Designing a Minibinder for NADH-Quinone Oxidoreductase Subunit C

How can a small protein hold on to a surface where oily and charged side chains lie close together, many of them on loops? Covering a nonpolar group releases water, but covering a charge or a backbone amide is costly unless the binder supplies a partner for it. This is the problem posed by a site on NADH-quinone oxidoreductase subunit C from Chloroflexota. Nothing here was measured experimentally; all structures and binding effects are computational predictions.

The target sequence is: MTRALLGSDVADRINEAVPGAAIDSDQTDVWVRPESILDVATFLHGDGALDFSFLTSVTSIDYIEYFELVYRLLSMRNNHSVVMKSRCYGRDELSVPSVTGVWQGADFQEREIWDLMGIRFDGHPNLKRILLWEGFPGHPLRKDYLGQEGEPQRPEGIDA

The starting binder, 63 residues long, is: DKDRFISPSYEIDGKLYAAVYNIDKDRLYIFRDIDGKINLEPLPPKEYIKVGKKILKEILKEI

Predicted complex (target, then binder):
Amino acid sequence: MTRALLGSDVADRINEAVPGAAIDSDQTDVWVRPESILDVATFLHGDGALDFSFLTSVTSIDYIEYFELVYRLLSMRNNHSVVMKSRCYGRDELSVPSVTGVWQGADFQEREIWDLMGIRFDGHPNLKRILLWEGFPGHPLRKDYLGQEGEPQRPEGIDA
Amino acid sequence: DKDRFISPSYEIDGKLYAAVYNIDKDRLYIFRDIDGKINLEPLPPKEYIKVGKKILKEILKEI
Repeated sequence: MTRALLGSDVADRINEAVPGAAIDSDQTDVWVRPESILDVATFLHGDGALDFSFLTSVTSIDYIEYFELVYRLLSMRNNHSVVMKSRCYGRDELSVPSVTGVWQGADFQEREIWDLMGIRFDGHPNLKRILLWEGFPGHPLRKDYLGQEGEPQRPEGIDA
Repeated sequence: DKDRFISPSYEIDGKLYAAVYNIDKDRLYIFRDIDGKINLEPLPPKEYIKVGKKILKEILKEI
């Protein structure tokens, strides 16, 4: 069974390696500054004791006052896990560093978040919409999205 | 066509769906699976987004 590390223990380890990066924690989660995400990810991946080799998922939640990114991390070798979170304040022109350079599995998930929530990932090799077409108006999972009462042009996409 | 990959079918809210990955466009498209065949009728936008998000999550678990 995979052991969930305490968020506070991981926060302490993060702050030893990347001072000031971990700004909050509880028994399950650690919160890091958005600008520190790549440095923290690099540390969590590369540290022998933590050895977070696998990104299980990255998702985003729109809390209106901020977006929260949620990274679920797994060490396959050490059989443990942790949840790393980051609060991105503001509604427009939000960006955070991409972690595709640390975990290749982040590629499509960062594109999903860009597509549906509108958060950019700096350094992503090909950040473009993955589910919606490029002309689709806006980012429909945002809580302040004006709704789809209109008739967005569907892509001519797939031939029979 | 030959530049496409089709996912397994996923049941969501009692209906079967599949994702088609178009290599040239580097995008996913979500369609109904009706009687083992991809139905090319476009999905309503709210259904497309809901189902697409769920299927993408399932596809990524398999990688």

Each design makes one substitution in the binder and is compared with the working design, meaning the best one up to that point.

How does Tyr29Gln, in the binder's fourth strand, alter the interaction with the target? The predicted interaction is enhanced, and this becomes the working design. Tyrosine lies against the target's Pro155, Gly157 and Ile158. Glutamine keeps the Ile158 contact and forms hydrogen bonds to the backbone of Gly157 and to both the backbone and side chain of Asp159. The binder's Asn22 and Lys25 also reach that aspartate. An amide, able to donate and accept hydrogen bonds, plausibly suits the exposed backbone of this target loop.

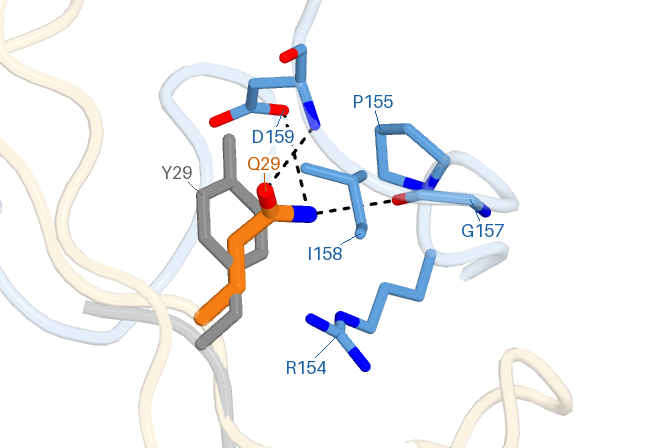
Tyr29Gln is shown with the old side chain gray, the new one orange and target residues, including Pro155, Gly157, Ile158 and Asp159, blue. In every panel, a dashed line is a polar contact in that particular model; the text follows the consensus of the predictions, so the two can differ.

Is Phe31Arg, further along the same strand, deleterious to binding? Yes, it is predicted to be severely deleterious, so Phe31 stays. The phenyl ring rests on the target's Gly157 and Ile158, whereas the arginine design cannot be placed reliably on the target. Trading a nonpolar contact for a charge that needs water is a likely cause.

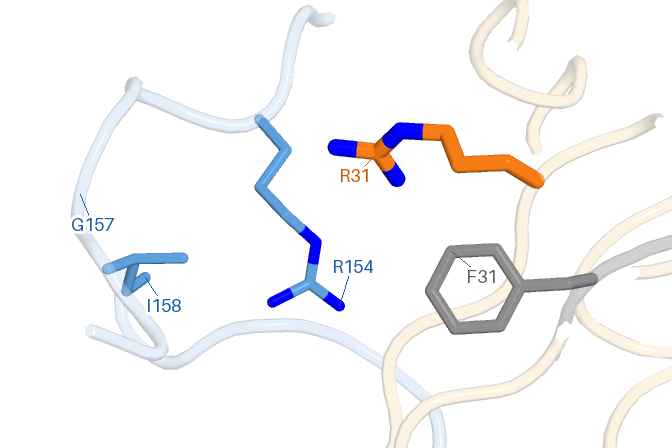
Phe31Arg is shown with the target's Arg154, Gly157 and Ile158.

What is the effect of Tyr21Lys, in the third strand? It is neutral: modelled binding is essentially unaltered, and the working design keeps Tyr21. Tyrosine touches the target's Phe108, while lysine finds no lasting partner. The binder also loses hydrogen bonds from Arg4 and Asn22 to the backbone of target Asp159, and a contact between its Leu28 and target Leu131. These interactions appear dispensable here.

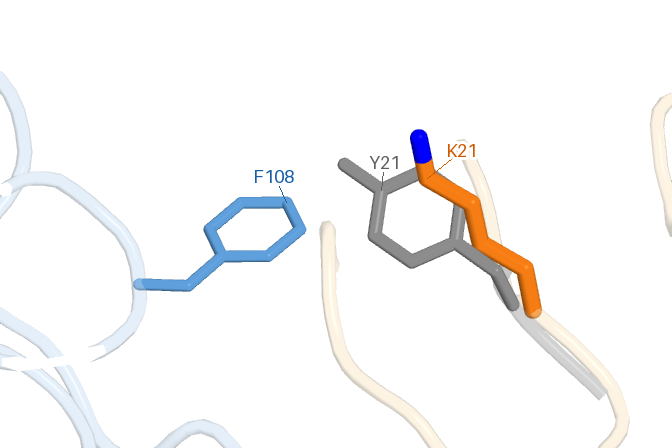
Tyr21Lys is shown with the target's Phe108.

Would Ile49Trp, in the binder's helix, make it bind any differently from the working design? Yes, it is expected to bind far more weakly, and Ile49 is retained. Isoleucine nestles among the target's Leu116, Leu132, Pro140 and Leu141. With tryptophan, no trustworthy bound arrangement emerges. Both residues are hydrophobic, which suggests that the indole is too large for the space.

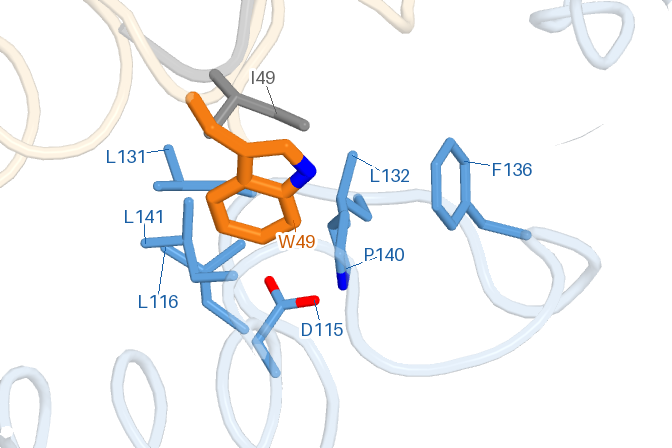
Ile49Trp is laid onto the earlier design's pose, with target residues including Leu116, Leu132, Pro140 and Leu141.

How does Leu56Trp, also in the helix, alter the interaction? The computed interaction is diminished, so Leu56 remains. Leucine meets the target's Glu112 and Ile130, but tryptophan lies against Leu116 and Leu131 instead. The binder's Arg4 and Asn22 also lose their hydrogen bonds to the backbone of target Asp159. The larger ring seems unable to sit where leucine does.

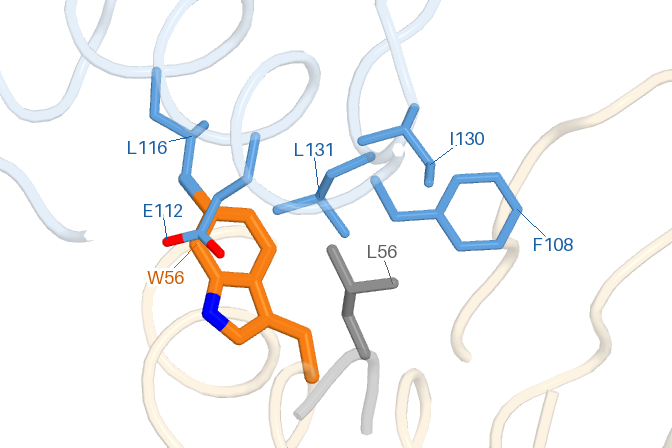
Leu56Trp is shown with the target's Phe108, Glu112, Leu116, Ile130 and Leu131.

Is Leu60Val, near the end of the helix, deleterious to binding? No, it is predicted to be advantageous, and Val60 joins the working design. Leucine touches the target's Phe108 and Gln109, and valine only Gln109. Elsewhere, the binder's Arg27 and Gln29 gain hydrogen bonds to the target backbone at Ala160 and Ile158 respectively, while those from Arg4 and Asn22 are lost. A shorter side chain may let the binder settle differently, though the local contacts alone do not explain the gain.

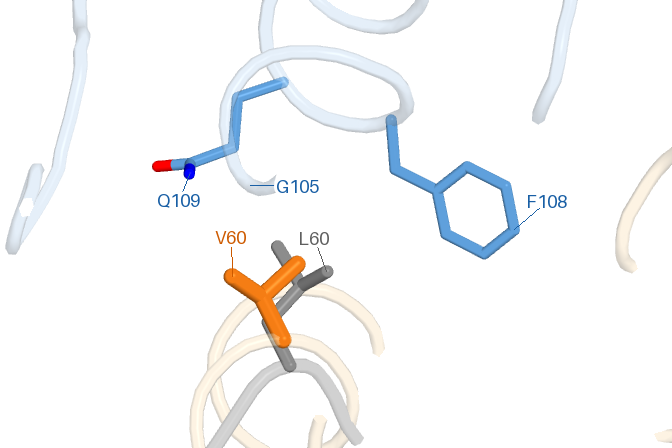
Leu60Val is shown with the target's Gly105, Phe108 and Gln109.

What effect does Arg4Glu, in the first strand, have on binding? Predicted binding is about the same, and Arg4 is kept. Arginine lies against the target's Ile158 and forms a salt bridge with Asp159. Glutamate only grazes them, and the binder's Arg27 loses its hydrogen bond to target Ala160. The salt bridge apparently adds little, as is common where water competes for both charges.

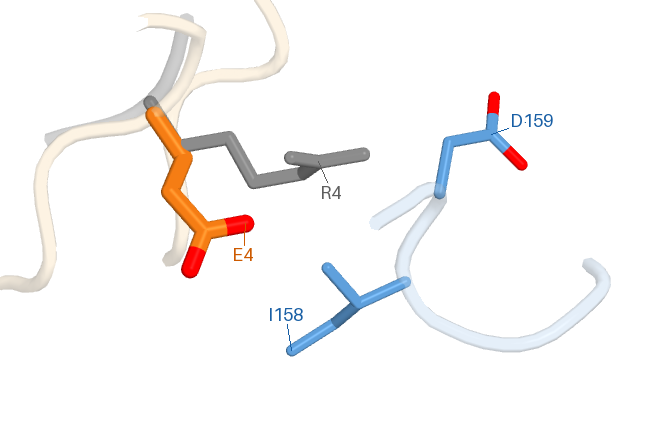
Arg4Glu is shown with the target's Ile158 and Asp159.

Would Arg27Glu, in the fourth strand, change how well the binder holds the target? Yes, modelled binding is far weaker, and the substitution is dropped. Arginine lies along the target's Ile130 and Trp133 and donates a hydrogen bond to the backbone of Ala160. Glutamate merely brushes target Lys128. The whole binder shifts, with its Arg4 and Val20 leaving target Ile158 and its Asp26 no longer resting on Lys128. Glutamate probably lacks both the reach and the flat, cationic end that suit a tryptophan neighbour.

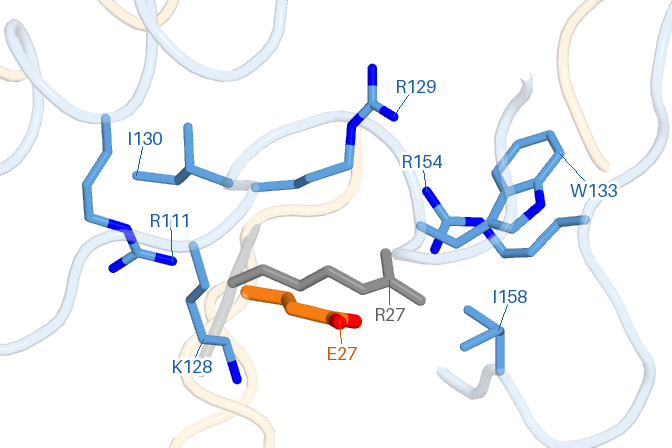
Arg27Glu is shown with target residues including Lys128, Ile130 and Trp133.

How does Phe31Lys, in the same strand, alter the interaction? The predicted interaction is greatly diminished, so Phe31 again stays. Phenylalanine covers the target's Ile158, and lysine, like arginine before it, yields no dependable model of the complex. The two results suggest that a flexible cation cannot stand in for this ring.

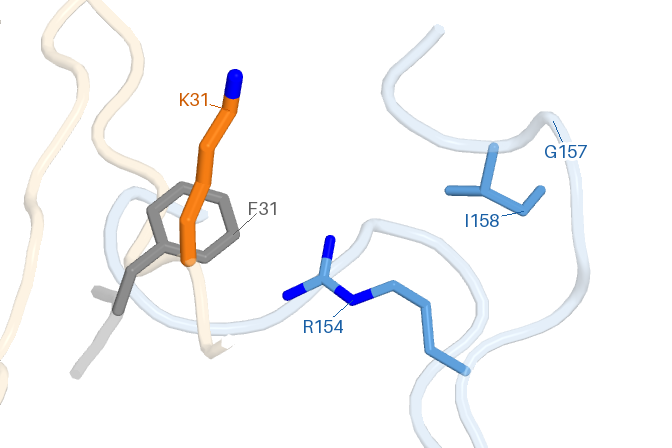
Phe31Lys is shown with the target's Arg154, Gly157 and Ile158.

Is Val60Asp, in the helix, deleterious to binding? Yes, it is computed to be deleterious, and Val60 is retained. Aspartate keeps valine's contact with the target's Gln109 and adds a hydrogen bond to it. The binder's Gln29 also gains a hydrogen bond to the backbone of target Gly157, and its Ile30 meets target Leu131. These gains do not explain the result; perhaps stripping water from the carboxylate costs more than they repay.

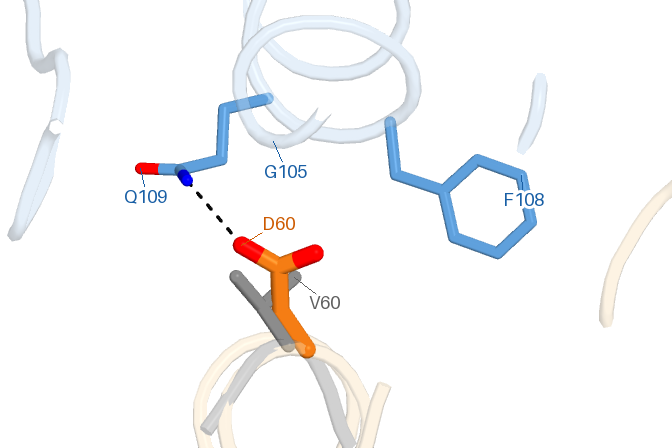
Val60Asp is shown with the target's Gly105, Phe108 and Gln109.

What is the effect of Arg27Ile, in the fourth strand? It is unfavourable: predicted binding suffers, so Arg27 remains. Arginine engages the target's Ile130, Trp133 and Ala160, whereas isoleucine only skims Arg129 and Ile130. The penalty is smaller than with glutamate, but a short hydrophobic group seems unable to replace arginine's length and hydrogen bonding.

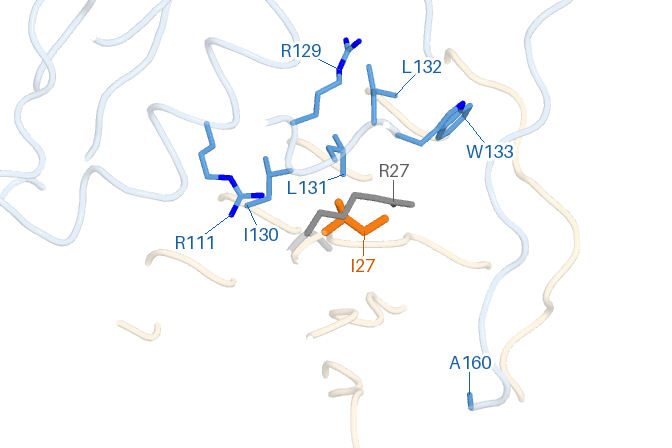
Arg27Ile is shown with target residues including Arg129, Ile130, Trp133 and Ala160.

Would Leu56Arg, in the helix, leave binding any different from that of the working design? Yes, it is expected to be much weaker, and Leu56 is kept. Leucine now sits among the target's Phe108, Glu112 and Ile130. Although arginine could in principle pair with that glutamate, no convincing complex results. Taken with the tryptophan design, this points to a space suited to a medium-sized nonpolar residue.

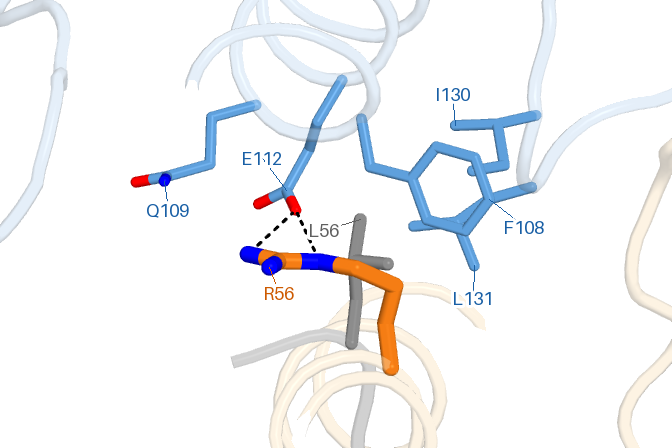
Leu56Arg is shown with target residues including Phe108, Glu112 and Ile130.

How does Pro45Leu, at the start of the helix, alter the interaction? The modelled interaction is enhanced, and Leu45 enters the working design. Proline touches the target's Glu151, while leucine reaches Phe136 and Glu149. New hydrophobic contact with the aromatic ring plausibly outweighs the loss of hydrogen bonds from the binder's Arg27 and Gln29 to the target backbone at Ala160 and Ile158.

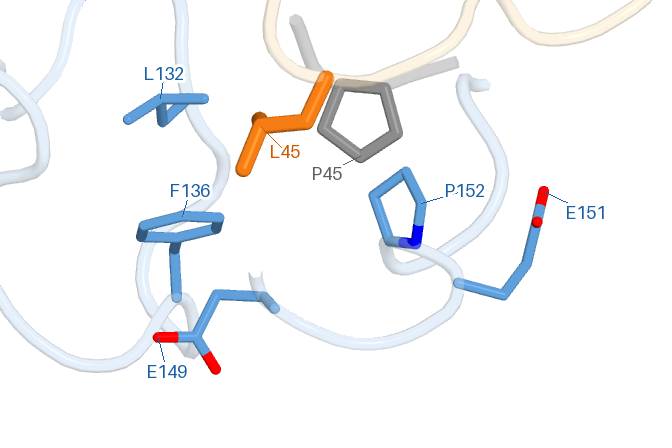
Pro45Leu is shown with target residues including Phe136, Glu149 and Glu151.

Is Ile63Leu, at the binder's C-terminus, deleterious to binding? No, it is predicted to be neutral, and Ile63 stays. Both isomers lean on the target's Phe108, presumably offering it much the same nonpolar surface.

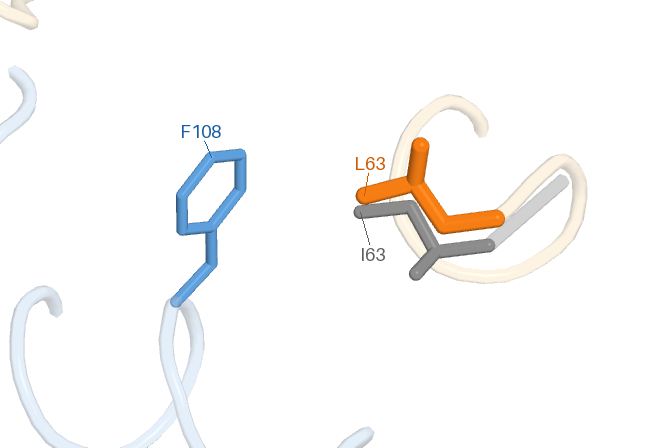
Ile63Leu is shown with the target's Phe108.

What does Lys53Arg, midway along the helix, do to binding? Computed binding is essentially unaltered, so Lys53 is retained. Both side chains lie against the target's Leu116 and Leu141. Arginine adds a salt bridge to target Glu112, but the extra ion pair brings no evident benefit.

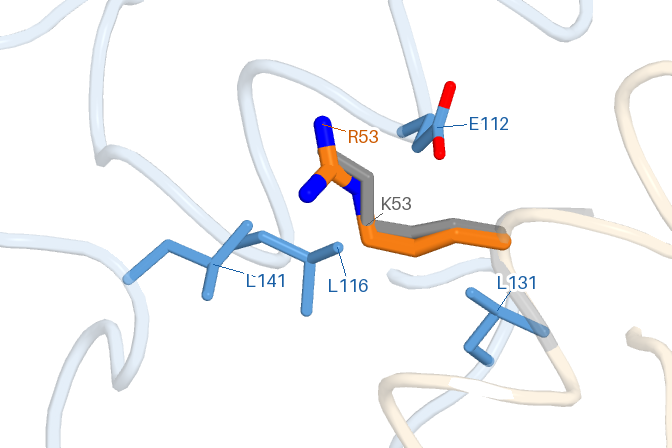
Lys53Arg is shown with the target's Glu112, Leu116, Leu131 and Leu141.

Would Lys53Val, at the same position, change how well the binder holds the target? No, predicted binding is much the same, and Lys53 again remains. Valine gives up the target's Leu116 and Leu141 for a contact with Glu112, and the binder's Val20 loses touch with target Ile158. Since lysine, arginine and valine fare alike, this position seems tolerant despite lying in the interface.

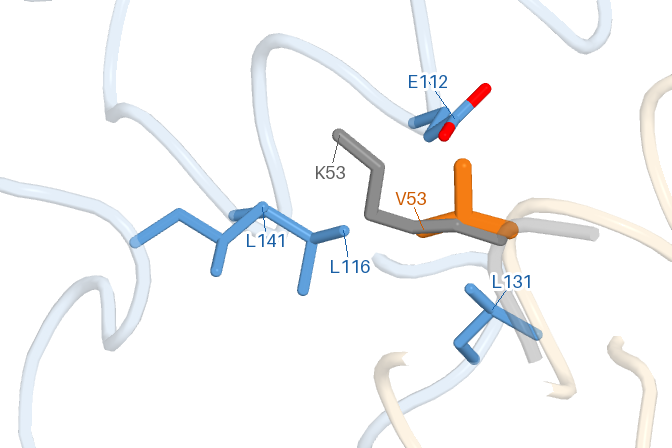
Lys53Val is shown with the target's Glu112, Leu116, Leu131 and Leu141.

How does Asp3Tyr, in the first strand, alter the interaction? The predicted interaction is enhanced, and Tyr3 is carried forward. Aspartate has no persistent contact with the target, whereas tyrosine rests against the target's Ile158. The ring probably helps bury a nonpolar side chain that other binder residues already partly cover.

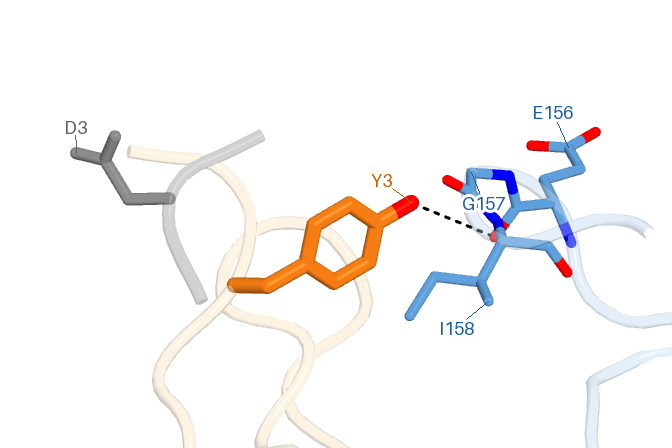
Asp3Tyr is shown with the old binder laid onto the new pose, beside the target's Glu156, Gly157 and Ile158.

The best design of the series combines Asp3Tyr, Tyr29Gln, Pro45Leu and Leu60Val. It is predicted to bind far better than the starting binder, and its interface is modelled with confidence.

Its sequence is: DKYRFISPSYEIDGKLYAAVYNIDKDRLQIFRDIDGKINLEPLPLKEYIKVGKKILKEIVKEI

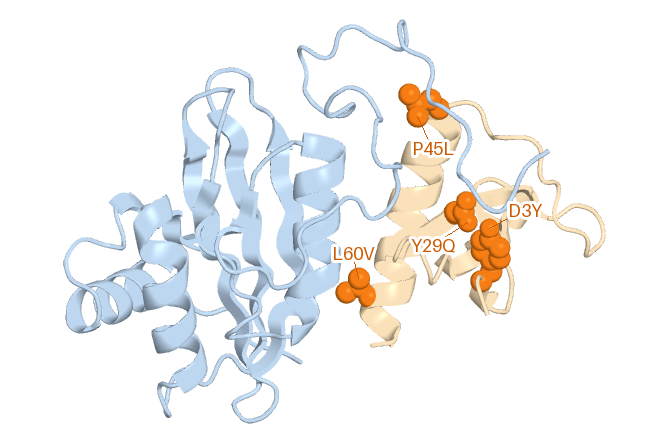
The whole final complex is shown with the target pale blue, the binder pale orange and the side chains that differ from the start as orange spheres.

What, then, does this target want from a binder? The predictions favour a strand laid against the target loop around Ile130, with arginine at binder position 27 reaching target Trp133. In the final model, the binder's Leu28 pairs backbone to backbone with target Ile130, its Asp26 forms salt bridges with target Arg111 and Lys128, and its Tyr48 hydrogen bonds to the backbone of target Leu131, though these three positions are not varied. Around the target's Ile158, the predictions favour aromatic rings at binder positions 3 and 31, and glutamine over tyrosine at 29.

Along the binder's helix, they favour aliphatic side chains sized to their places: leucine at 45, isoleucine at 49, leucine at 56 and valine at 60. Positions 4, 21, 53 and 63 tolerate the substitutions tried, and an added hydrogen bond or salt bridge is no guarantee of better predicted binding. The choices the predictions warn against are tryptophan at 49 or 56, a positive charge at 31 or 56, aspartate at 60, and glutamate or isoleucine in place of Arg27.